# Mutating a minibinder against the epoxyqueuosine reductase QueH

The target, an archaeal QueH: MKLILHTCCAACATIAVERLQNTWEIIIYFSNSNLYPKEEFKKRLNDVRKIADIHSIELIVDAYNEQDWLFCMKGLENEPERGERCKKCIEYRLKRTFEVAKEKNFDAFTTTLTTSPHKDANFINTLGKRLEELYGIQFIPLNLKKQDGFRRSLDLSKKFELYRQDYCGCRFSIR

The starting binder, 75 residues long: GRAAEIERMRKEVIAYLVEQQVKQMKKHGDDTEGDEEDFKEDIEDQINVLPDSLQEKMYKESLKRKKAEKAAAAQ

A model of the two together, with the target as the first chain:
């Protein structure tokens, strides 16, 4: 059965692949138009490609369109981290992933976003279930922080020599 | 009945996937002692949300994988 994995970064991908690869035929979907500058997008993509190659997993890369993302964030520029802007950002990326999952006839969808200690896994999984109802693709509600998942992702990042980001990745998070 | 059959299939595929997860972690040199229940919870979270038709599809795929593994081991 085919699962599309929305992937925000390689460090998160490593733990997600480890937990999903025996259950699912994984396709990695890199869709992160929130990333700024474009060099950050390229750095993260380079390492996600490395992880995909290591595990022999197909990688699909969404078009980078920061201007469309900025339009969707309009009016939320001054929101605090993990506030309404970040919720809309997650929704934007998950909606794009569900659209591709439906178009390409995937059985299931999940996301690496639940690995981050800075992301609300309950919100992400609740949103994923609502999107499942709209698109008819099964959302797999994982909390990748469970069983010390964040620490495991750090260990795997060292093992594979991955770029470690020091911010969420969007232009509003570096302030 | 049908509900009991699906429950049997679900339990069997979960057990198989837990075994595969344990093998994967051991292959990577990781200590898996005491981790099997955590792997089971994680796999249950993935399987239990699926409709019956997808649980059955996954079970049937697991039978094909088991058969292929036995054939490869016999080679």
């Amino acid at each position: 059965m085919k699962l599309i994995l929305h992937t925000c970064c390689a460090a998160c991908a490593t733990i997600a692949v480890e937990r999903l690869q025996n259950t699912w035929e994984i396709i990695i979907y890199f869709s992160n138009s929130n990333l700024y500058p474009k060099e950050e997008f390229k750095k993260r993509l380079n390492d996600v490609r490395k992880i995909a190659d290591i595990h022999s997993i197909e990688l699909i890369v969404d078009a980078y369109n920061e201007q469309d993302w900025l339009f969707c964030m309009k009016g939320l520029e001054n929101e605090p981290e993990r506030g309404e802007r970040c919720k809309k950002c997650i929704e934007y990326r998950l909606k794009r992933t569900f659209e591709v999952a439906k178009e390409k006839n995937f059985d299931a969808f999940t996301t690496t976003l639940t690995t981050s200690p800075h992301k609300d896994a309950n919100f992400i999984n609740t949103l994923g279930k609502r999107l499942e109802e709209l698109y008819g693709i099964q959302f797999i509600p994982l909390n990748l922080k469970k069983q010390d998942g964040f620490r495991r992702s750090l260990d795997l990042s060292k093992k594979f020599e991955l770029y470690r980001q020091d911010y969420c990745g969007c232009r509003f998070s570096i302030r | 009945g049908r509900a009991a059959e699906i429950e049997r299939m679900r339990k069997e595929v979960i057990a198989y996937l837990v075994e595969q997860q344990v093998k994967q972690m051991k292959k990577h040199g990781d200590d898996t002692e005491g981790d099997e229940e955590d792997f089971k919870e994680d796999i249950e979270d993935q399987i239990n949300v699926l409709p019956d038709s997808l649980q059955e599809k996954m079970y049937k795929e697991s039978l094909k994988r088991k058969k292929a593994e036995k054939a490869a081991a016999a080679q």

The binder's first helix lies against target Glu18, Asn22 and Thr23. Its second helix and the following loop reach target Trp24 and the stretch from Gln138 to Gln147, while its third helix meets target Met1 and Asp107. All structures and binding outcomes here are computational estimates, and none has been measured.

Every mutation is in the binder. Each design is made from, and compared with, the current lead, which is initially the starting sequence.

## Asn21, Gly24 and His38

What happens with asparagine in place of Gln21, glycine in place of Gln24 and histidine in place of Asp38?

Result: Predicted affinity falls. Both glutamines hydrogen-bond to target Asn22 and the Glu18 backbone, whereas the shorter Asn21 only rests against Asn22 and Gly24 has no stable contact. His38 loses a backbone hydrogen bond to target Gln147. These losses may contribute, as may glycine's tendency to loosen helices.

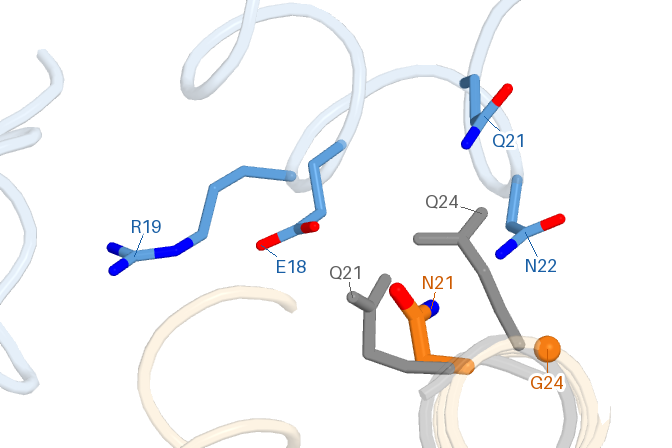
Asparagine in place of Gln21 and glycine in place of Gln24 near target Glu18, Arg19, Gln21 and Asn22, with old side chains gray, new ones orange and target residues blue. The close-ups each come from a single predicted structure, whose polar contacts are dashed; the text follows the consensus of the predictions, so the two can differ.

## Ala13, Gln28 and Arg57

How does the binder fare with alanine in place of Val13, glutamine in place of His28 and arginine in place of Lys57?

Result: It outperforms the starting design in silico and becomes the current lead. Arg57 keeps lysine's packing on target Met1 and salt bridge to Asp107. Position 13 stays off the interface, and Gln28 merely grazes the target. Binder Gln24 and Gln46 each lose a hydrogen bond, so the contacts do not explain the gain.

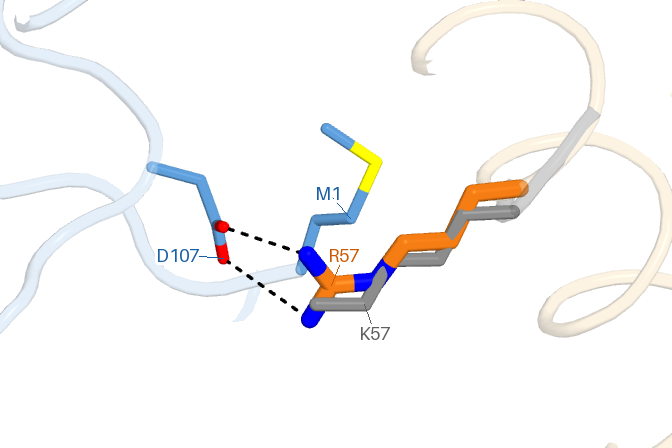
Arginine in place of Lys57, beside target Met1 and Asp107.

## Met28, Trp30 and Tyr58

What follows from methionine in place of Gln28, tryptophan in place of Asp30 and tyrosine in place of Met58?

Result: Predicted affinity falls sharply. Met28 reaches target Lys159 and Phe160, and Tyr58 adds hydrogen bonds to target Thr23. Trp30, however, trades a salt bridge with target Arg152 for packing on Arg152 and Asp155. The lost charge pair may outweigh the additions.

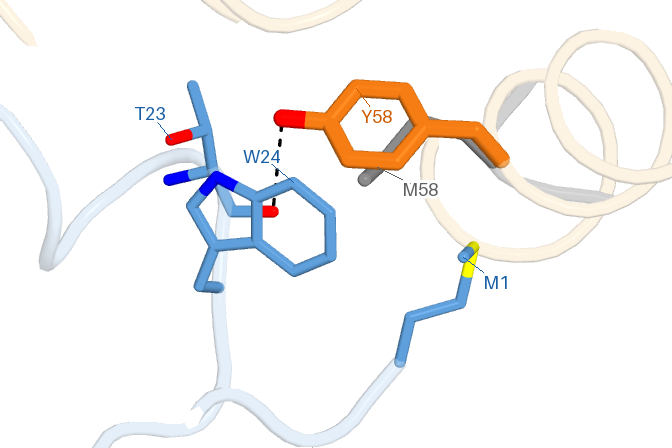
Tyrosine in place of Met58, with target Met1, Thr23 and Trp24.

## Arg50, Phe61 and Gln65

What is the effect of arginine in place of Leu50, phenylalanine in place of Glu61 and glutamine in place of Arg65?

Result: The design scores far below the current lead, with no reliable predicted pose. In the lead, Leu50 packs against target Trp24 and Gln138, while Glu61 and Arg65 hydrogen-bond to the backbones of target Met1 and Asn22, respectively. A charge may be poorly tolerated where leucine sits.

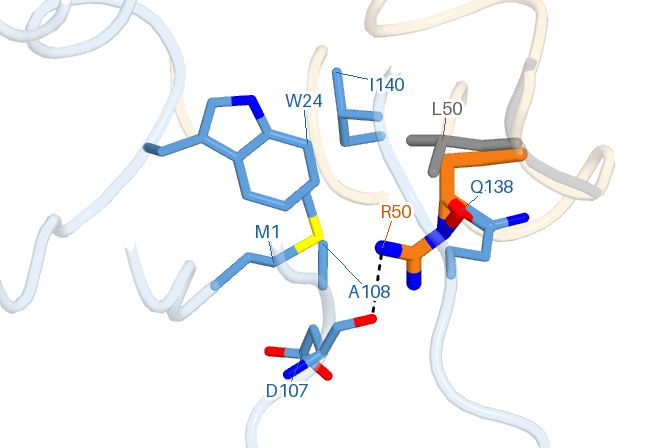
Arginine in place of Leu50, near target Met1, Trp24, Asp107, Gln138 and Ile140.

## Asn28, Val38 and Phe54

What about asparagine in place of Gln28, valine in place of Asp38 and phenylalanine in place of Leu54?

Result: These mutations are predicted to weaken binding greatly. Asn28 remains peripheral, and Val38 loses the backbone hydrogen bond to target Gln147. Phe54 keeps leucine's contacts with target Met1 and Gln138 and also meets Asp107, where its ring might crowd the salt bridge from binder Arg57.

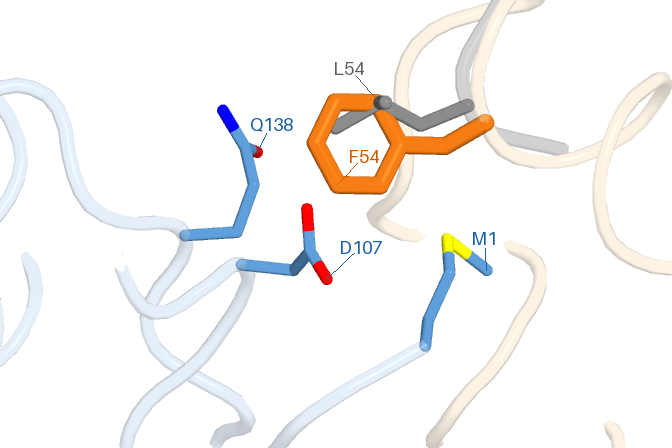
Phenylalanine in place of Leu54, with target Met1, Asp107 and Gln138.

## Ala17, Phe25 and Val30

What comes of alanine in place of Leu17, phenylalanine in place of Met25 and valine in place of Asp30?

Result: The design underperforms by a wide margin in silico. Ala17 only brushes target Thr23, which leucine packs against, while Phe25 rests on target Glu18 as methionine does. Val30 gives up the salt bridge to target Arg152, a plausible cost. Two hydrogen bonds to target Asn22 also disappear, though others form nearby.

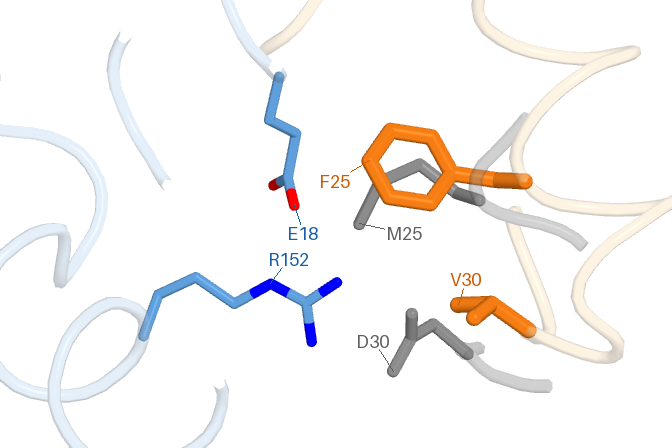
Phenylalanine in place of Met25 and valine in place of Asp30, with target Glu18 and Arg152.

## Ser30, Ala51 and Phe61

How does the design respond to serine in place of Asp30, alanine in place of Pro51 and phenylalanine in place of Glu61?

Result: Predicted affinity drops steeply. Ser30 hardly reaches target Arg152, and Phe61 loses the hydrogen bond to the target's Met1 backbone. Ala51 exchanges packing on target Gln138 for a backbone hydrogen bond. Serine is polar but uncharged, so position 30 may need the charge itself.

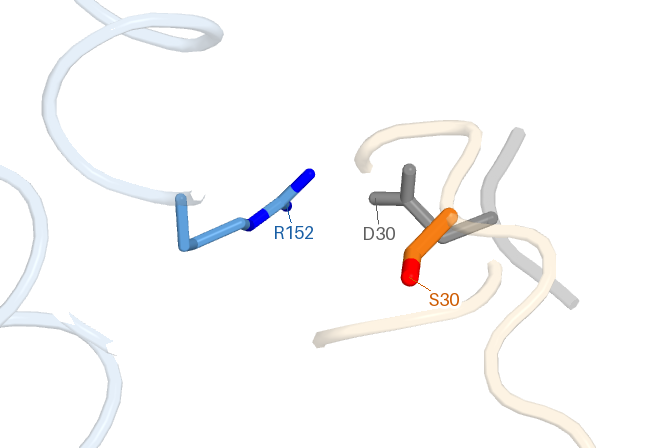
Serine in place of Asp30, near target Arg152.

## Met38, Leu39 and Glu65

What happens with methionine in place of Asp38, leucine in place of Phe39 and glutamate in place of Arg65?

Result: The design scores far below the current lead. Met38 preserves aspartate's contacts with target Gln147, which Leu39 skims. Glu65 loses its hydrogen bond to target Asn22, as does binder Gln21. These changes do not clearly explain so large a drop; removing Phe39 might disturb the binder's own packing.

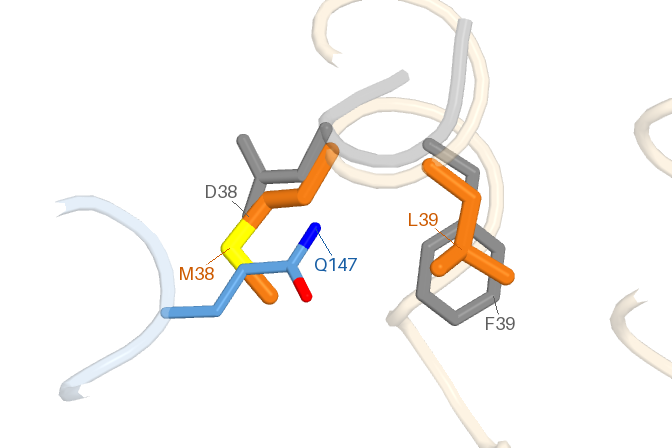
Methionine in place of Asp38 and leucine in place of Phe39, beside target Gln147.

## Val41, Gly45 and Glu54

What is the effect of valine in place of Glu41, glycine in place of Asp45 and glutamate in place of Leu54?

Result: The mutations are predicted to diminish binding severely, and the binder cannot be placed with confidence. They remove both acids that pair with target Lys146 and put a charge where leucine packs on target Met1. Either change could be damaging.

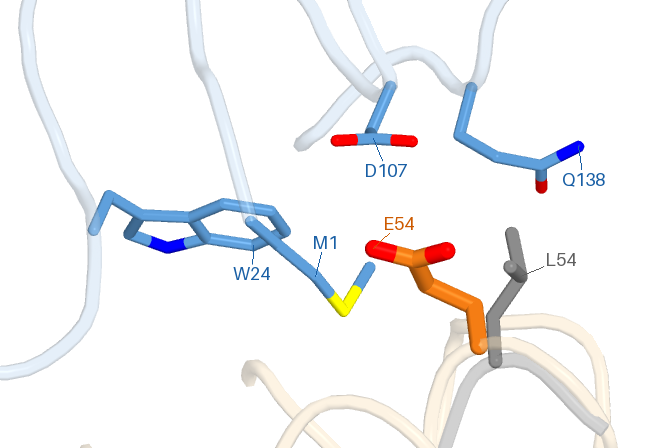
Glutamate in place of Leu54, overlaid on the earlier design's pose, with target Met1, Trp24, Asp107 and Gln138.

## Arg20, Arg21 and Ser24

How does the binder fare with arginine in place of Gln20, arginine in place of Gln21 and serine in place of Gln24?

Result: Predicted affinity rises, and this design becomes the current lead. Arg20 adds a hydrogen bond to the target's Asn22 backbone. Arg21 leaves target Glu18 and Asn22 to pack on Arg19 and bond to its backbone, and binder Asp42 now touches Arg19 too. Ser24 and binder Arg65 lose their bonds to target Asn22. Arginine's long reach and hydrogen-bond donors may suit the backbone carbonyls here, though no mutation can be credited alone.

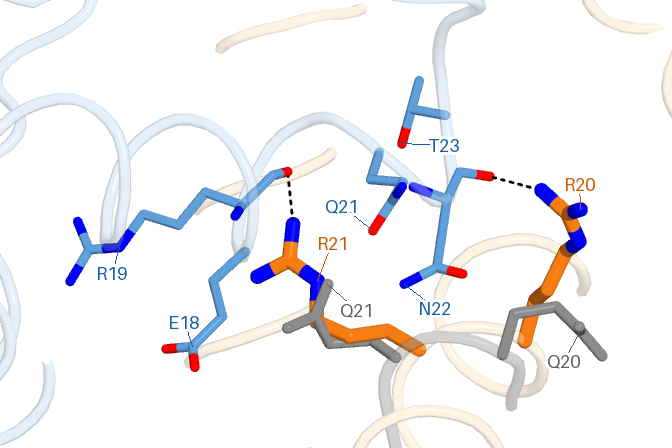
Arginine in place of both Gln20 and Gln21, with target Glu18, Arg19, Gln21, Asn22 and Thr23.

## Phe25, His45 and Tyr65

What follows from phenylalanine in place of Met25, histidine in place of Asp45 and tyrosine in place of Arg65?

Result: The design underperforms the current lead in silico. Phe25 still packs on target Glu18, and Tyr65 loses only a marginal contact. His45 bonds to the target's Pro141 backbone instead of pairing with Lys146, and binder Glu41 loses its bridge to that lysine too. Leaving the lysine unpaired is a likely cost.

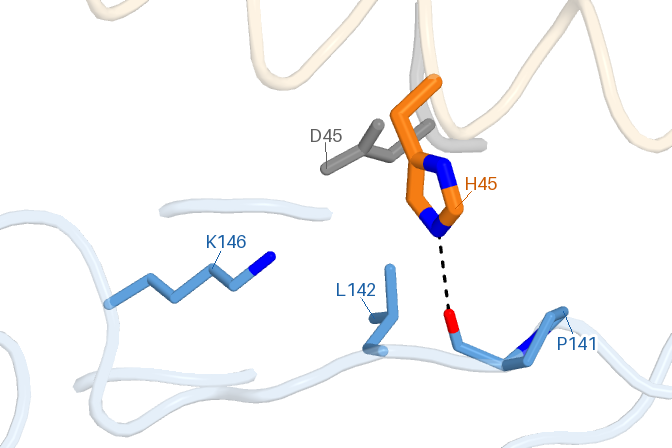
Histidine in place of Asp45, with target Pro141, Leu142 and Lys146.

## Leu21, His41 and Gly61

What about leucine in place of Arg21, histidine in place of Glu41 and glycine in place of Glu61?

Result: Predicted binding weakens greatly. Leu21 packs on target Glu18 and Asn22 but cannot replace arginine's hydrogen bond to Arg19. His41 and Gly61 lose hold of target Lys146 and Met1, respectively. New bonds from binder Gln28 and Asp30 to target Lys159 apparently cannot compensate.

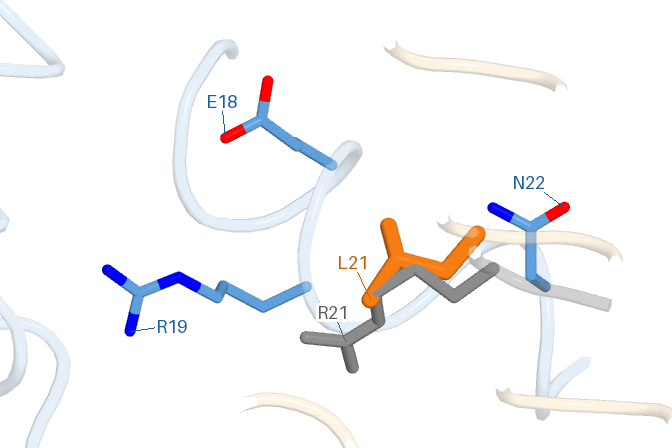
Leucine in place of Arg21, near target Glu18, Arg19 and Asn22.

## His20, Gly41 and Arg61

What comes of histidine in place of Arg20, glycine in place of Glu41 and arginine in place of Glu61?

Result: The design scores far below the current lead. His20 bonds to the side chain of target Asn22 instead of its backbone, and Gly41 forfeits the bridge to target Lys146. Arg61 packs on target Met1 without hydrogen-bonding, suggesting that this spot prefers an acceptor such as glutamate.

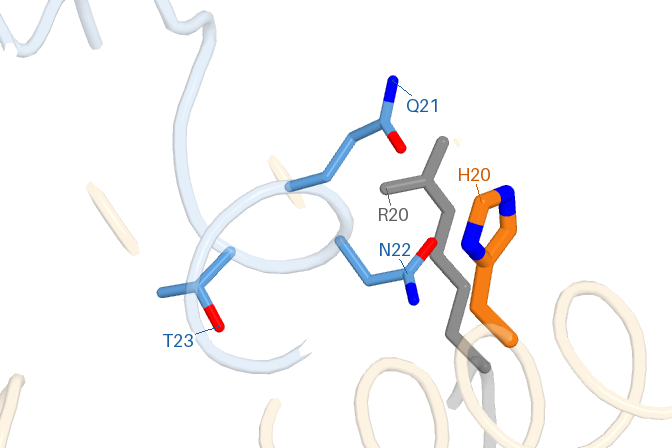
Histidine in place of Arg20, with target Gln21, Asn22 and Thr23.

## Gln41, Glu43 and Asn61

How does the design respond to glutamine in place of Glu41, glutamate in place of Ile43 and asparagine in place of Glu61?

Result: Predicted affinity falls sharply. Glu43 turns a glancing contact with target Thr23 into a hydrogen bond, and new salt bridges form elsewhere. But Gln41, glutamate's neutral counterpart, loses target Lys146, and the shorter Asn61 scarcely reaches target Met1. Charge and reach may both matter.

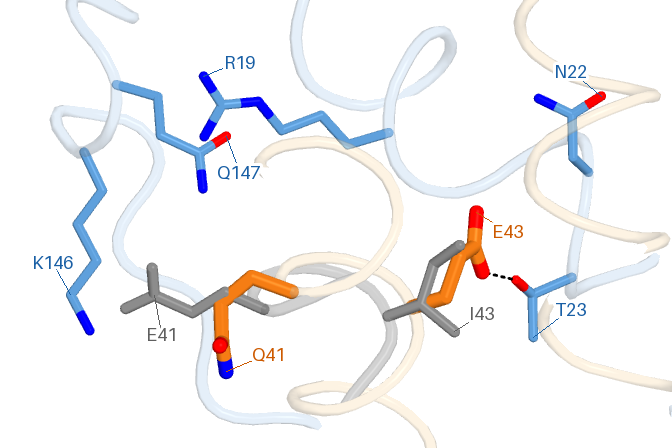
Glutamate in place of Ile43 and glutamine in place of Glu41, with target Arg19, Asn22, Thr23, Lys146 and Gln147.

## Ile20, Lys50 and Leu57

What happens with isoleucine in place of Arg20, lysine in place of Leu50 and leucine in place of Arg57?

Result: The design underperforms heavily in silico and yields no dependable pose. The new side chains cannot supply Arg20's hydrogen bond to target Asn22 or Arg57's bridge to target Asp107. Lys50, like arginine earlier, brings a charge to a position that packs on target Trp24, which may be disruptive.

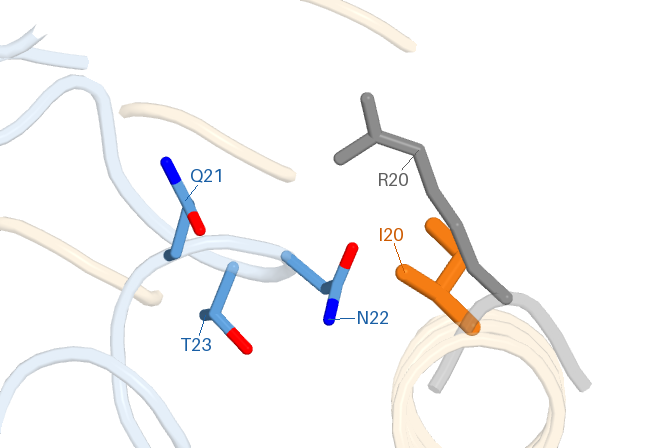
Isoleucine in place of Arg20, overlaid on the earlier design's pose, with target Gln21, Asn22 and Thr23.

## Ala17, Leu20 and Met43

What is the effect of alanine in place of Leu17, leucine in place of Arg20 and methionine in place of Ile43?

Result: The mutations are predicted to diminish binding. Leu20 keeps the packing on target Asn22 but not the hydrogen bond, Ala17 gives up most of its contact with target Thr23, and Met43 stays marginal. A looser grip by the first helix may be responsible.

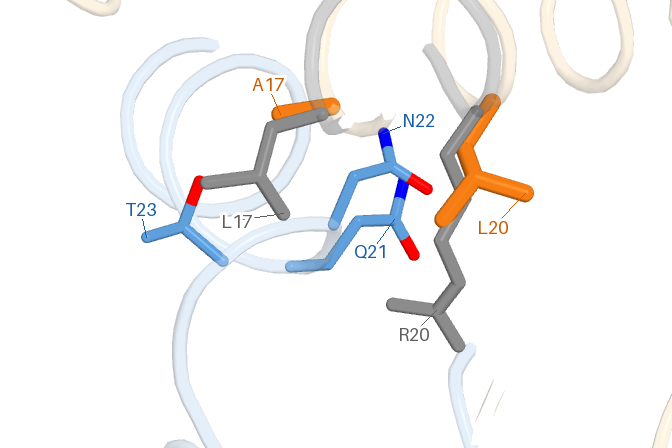
Leucine in place of Arg20 and alanine in place of Leu17, with target Gln21, Asn22 and Thr23.

## Leu20, Gln41 and Asn58

What follows from leucine in place of Arg20, glutamine in place of Glu41 and asparagine in place of Met58?

Result: Predicted affinity falls. Leu20 and Gln41 again lose their links to target Asn22 and Lys146, respectively. The small, polar Asn58 keeps target Met1 but no longer covers Thr23 and Trp24. New hydrogen bonds from binder Val49 and Arg65 seem insufficient to offset this.

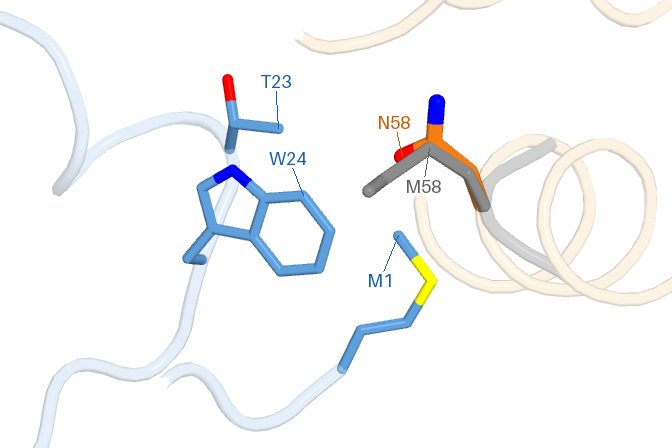
Asparagine in place of Met58, with target Met1, Thr23 and Trp24.

## The best design and what the predictions favor

The best design carries Ala13, Gln28 and Arg57 together with Arg20, Arg21 and Ser24. It scores far above the starting binder, with a confidently predicted interface.

Its sequence: GRAAEIERMRKEAIAYLVERRVKSMKKQGDDTEGDEEDFKEDIEDQINVLPDSLQERMYKESLKRKKAEKAAAAQ

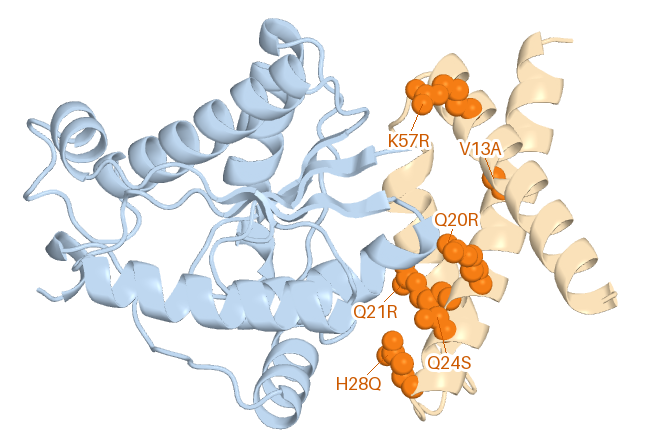
The whole final complex, with the target pale blue, the binder pale orange and side chains that differ from the start as orange spheres.

Because mutations always come in threes, preferences at single positions are inferences. The predictions favor acids at binder positions 41 and 45 for target Lys146, at 30 for target Arg152 and at 61 for the target's Met1 backbone. They also favor keeping Asp38 beside target Gln147, a positive charge at 57 for target Asp107, and arginines at 20 and 21 for the backbones of target Asn22 and Arg19.

Binder Leu17, Leu50, Leu54 and Met58 provide nonpolar packing across target Met1, Thr23, Trp24 and Gln138. Binder Gln46, never mutated, bonds to target Arg19 and Trp24 while packing on Leu20, Ile140 and Leu142.

The predictions argue against removing those acids, putting charges at 50 or 54, placing aromatic rings at 54 or 58, and shrinking 17 or 58. Against this target, new contacts generally do not appear to repay the loss of an existing charge pair.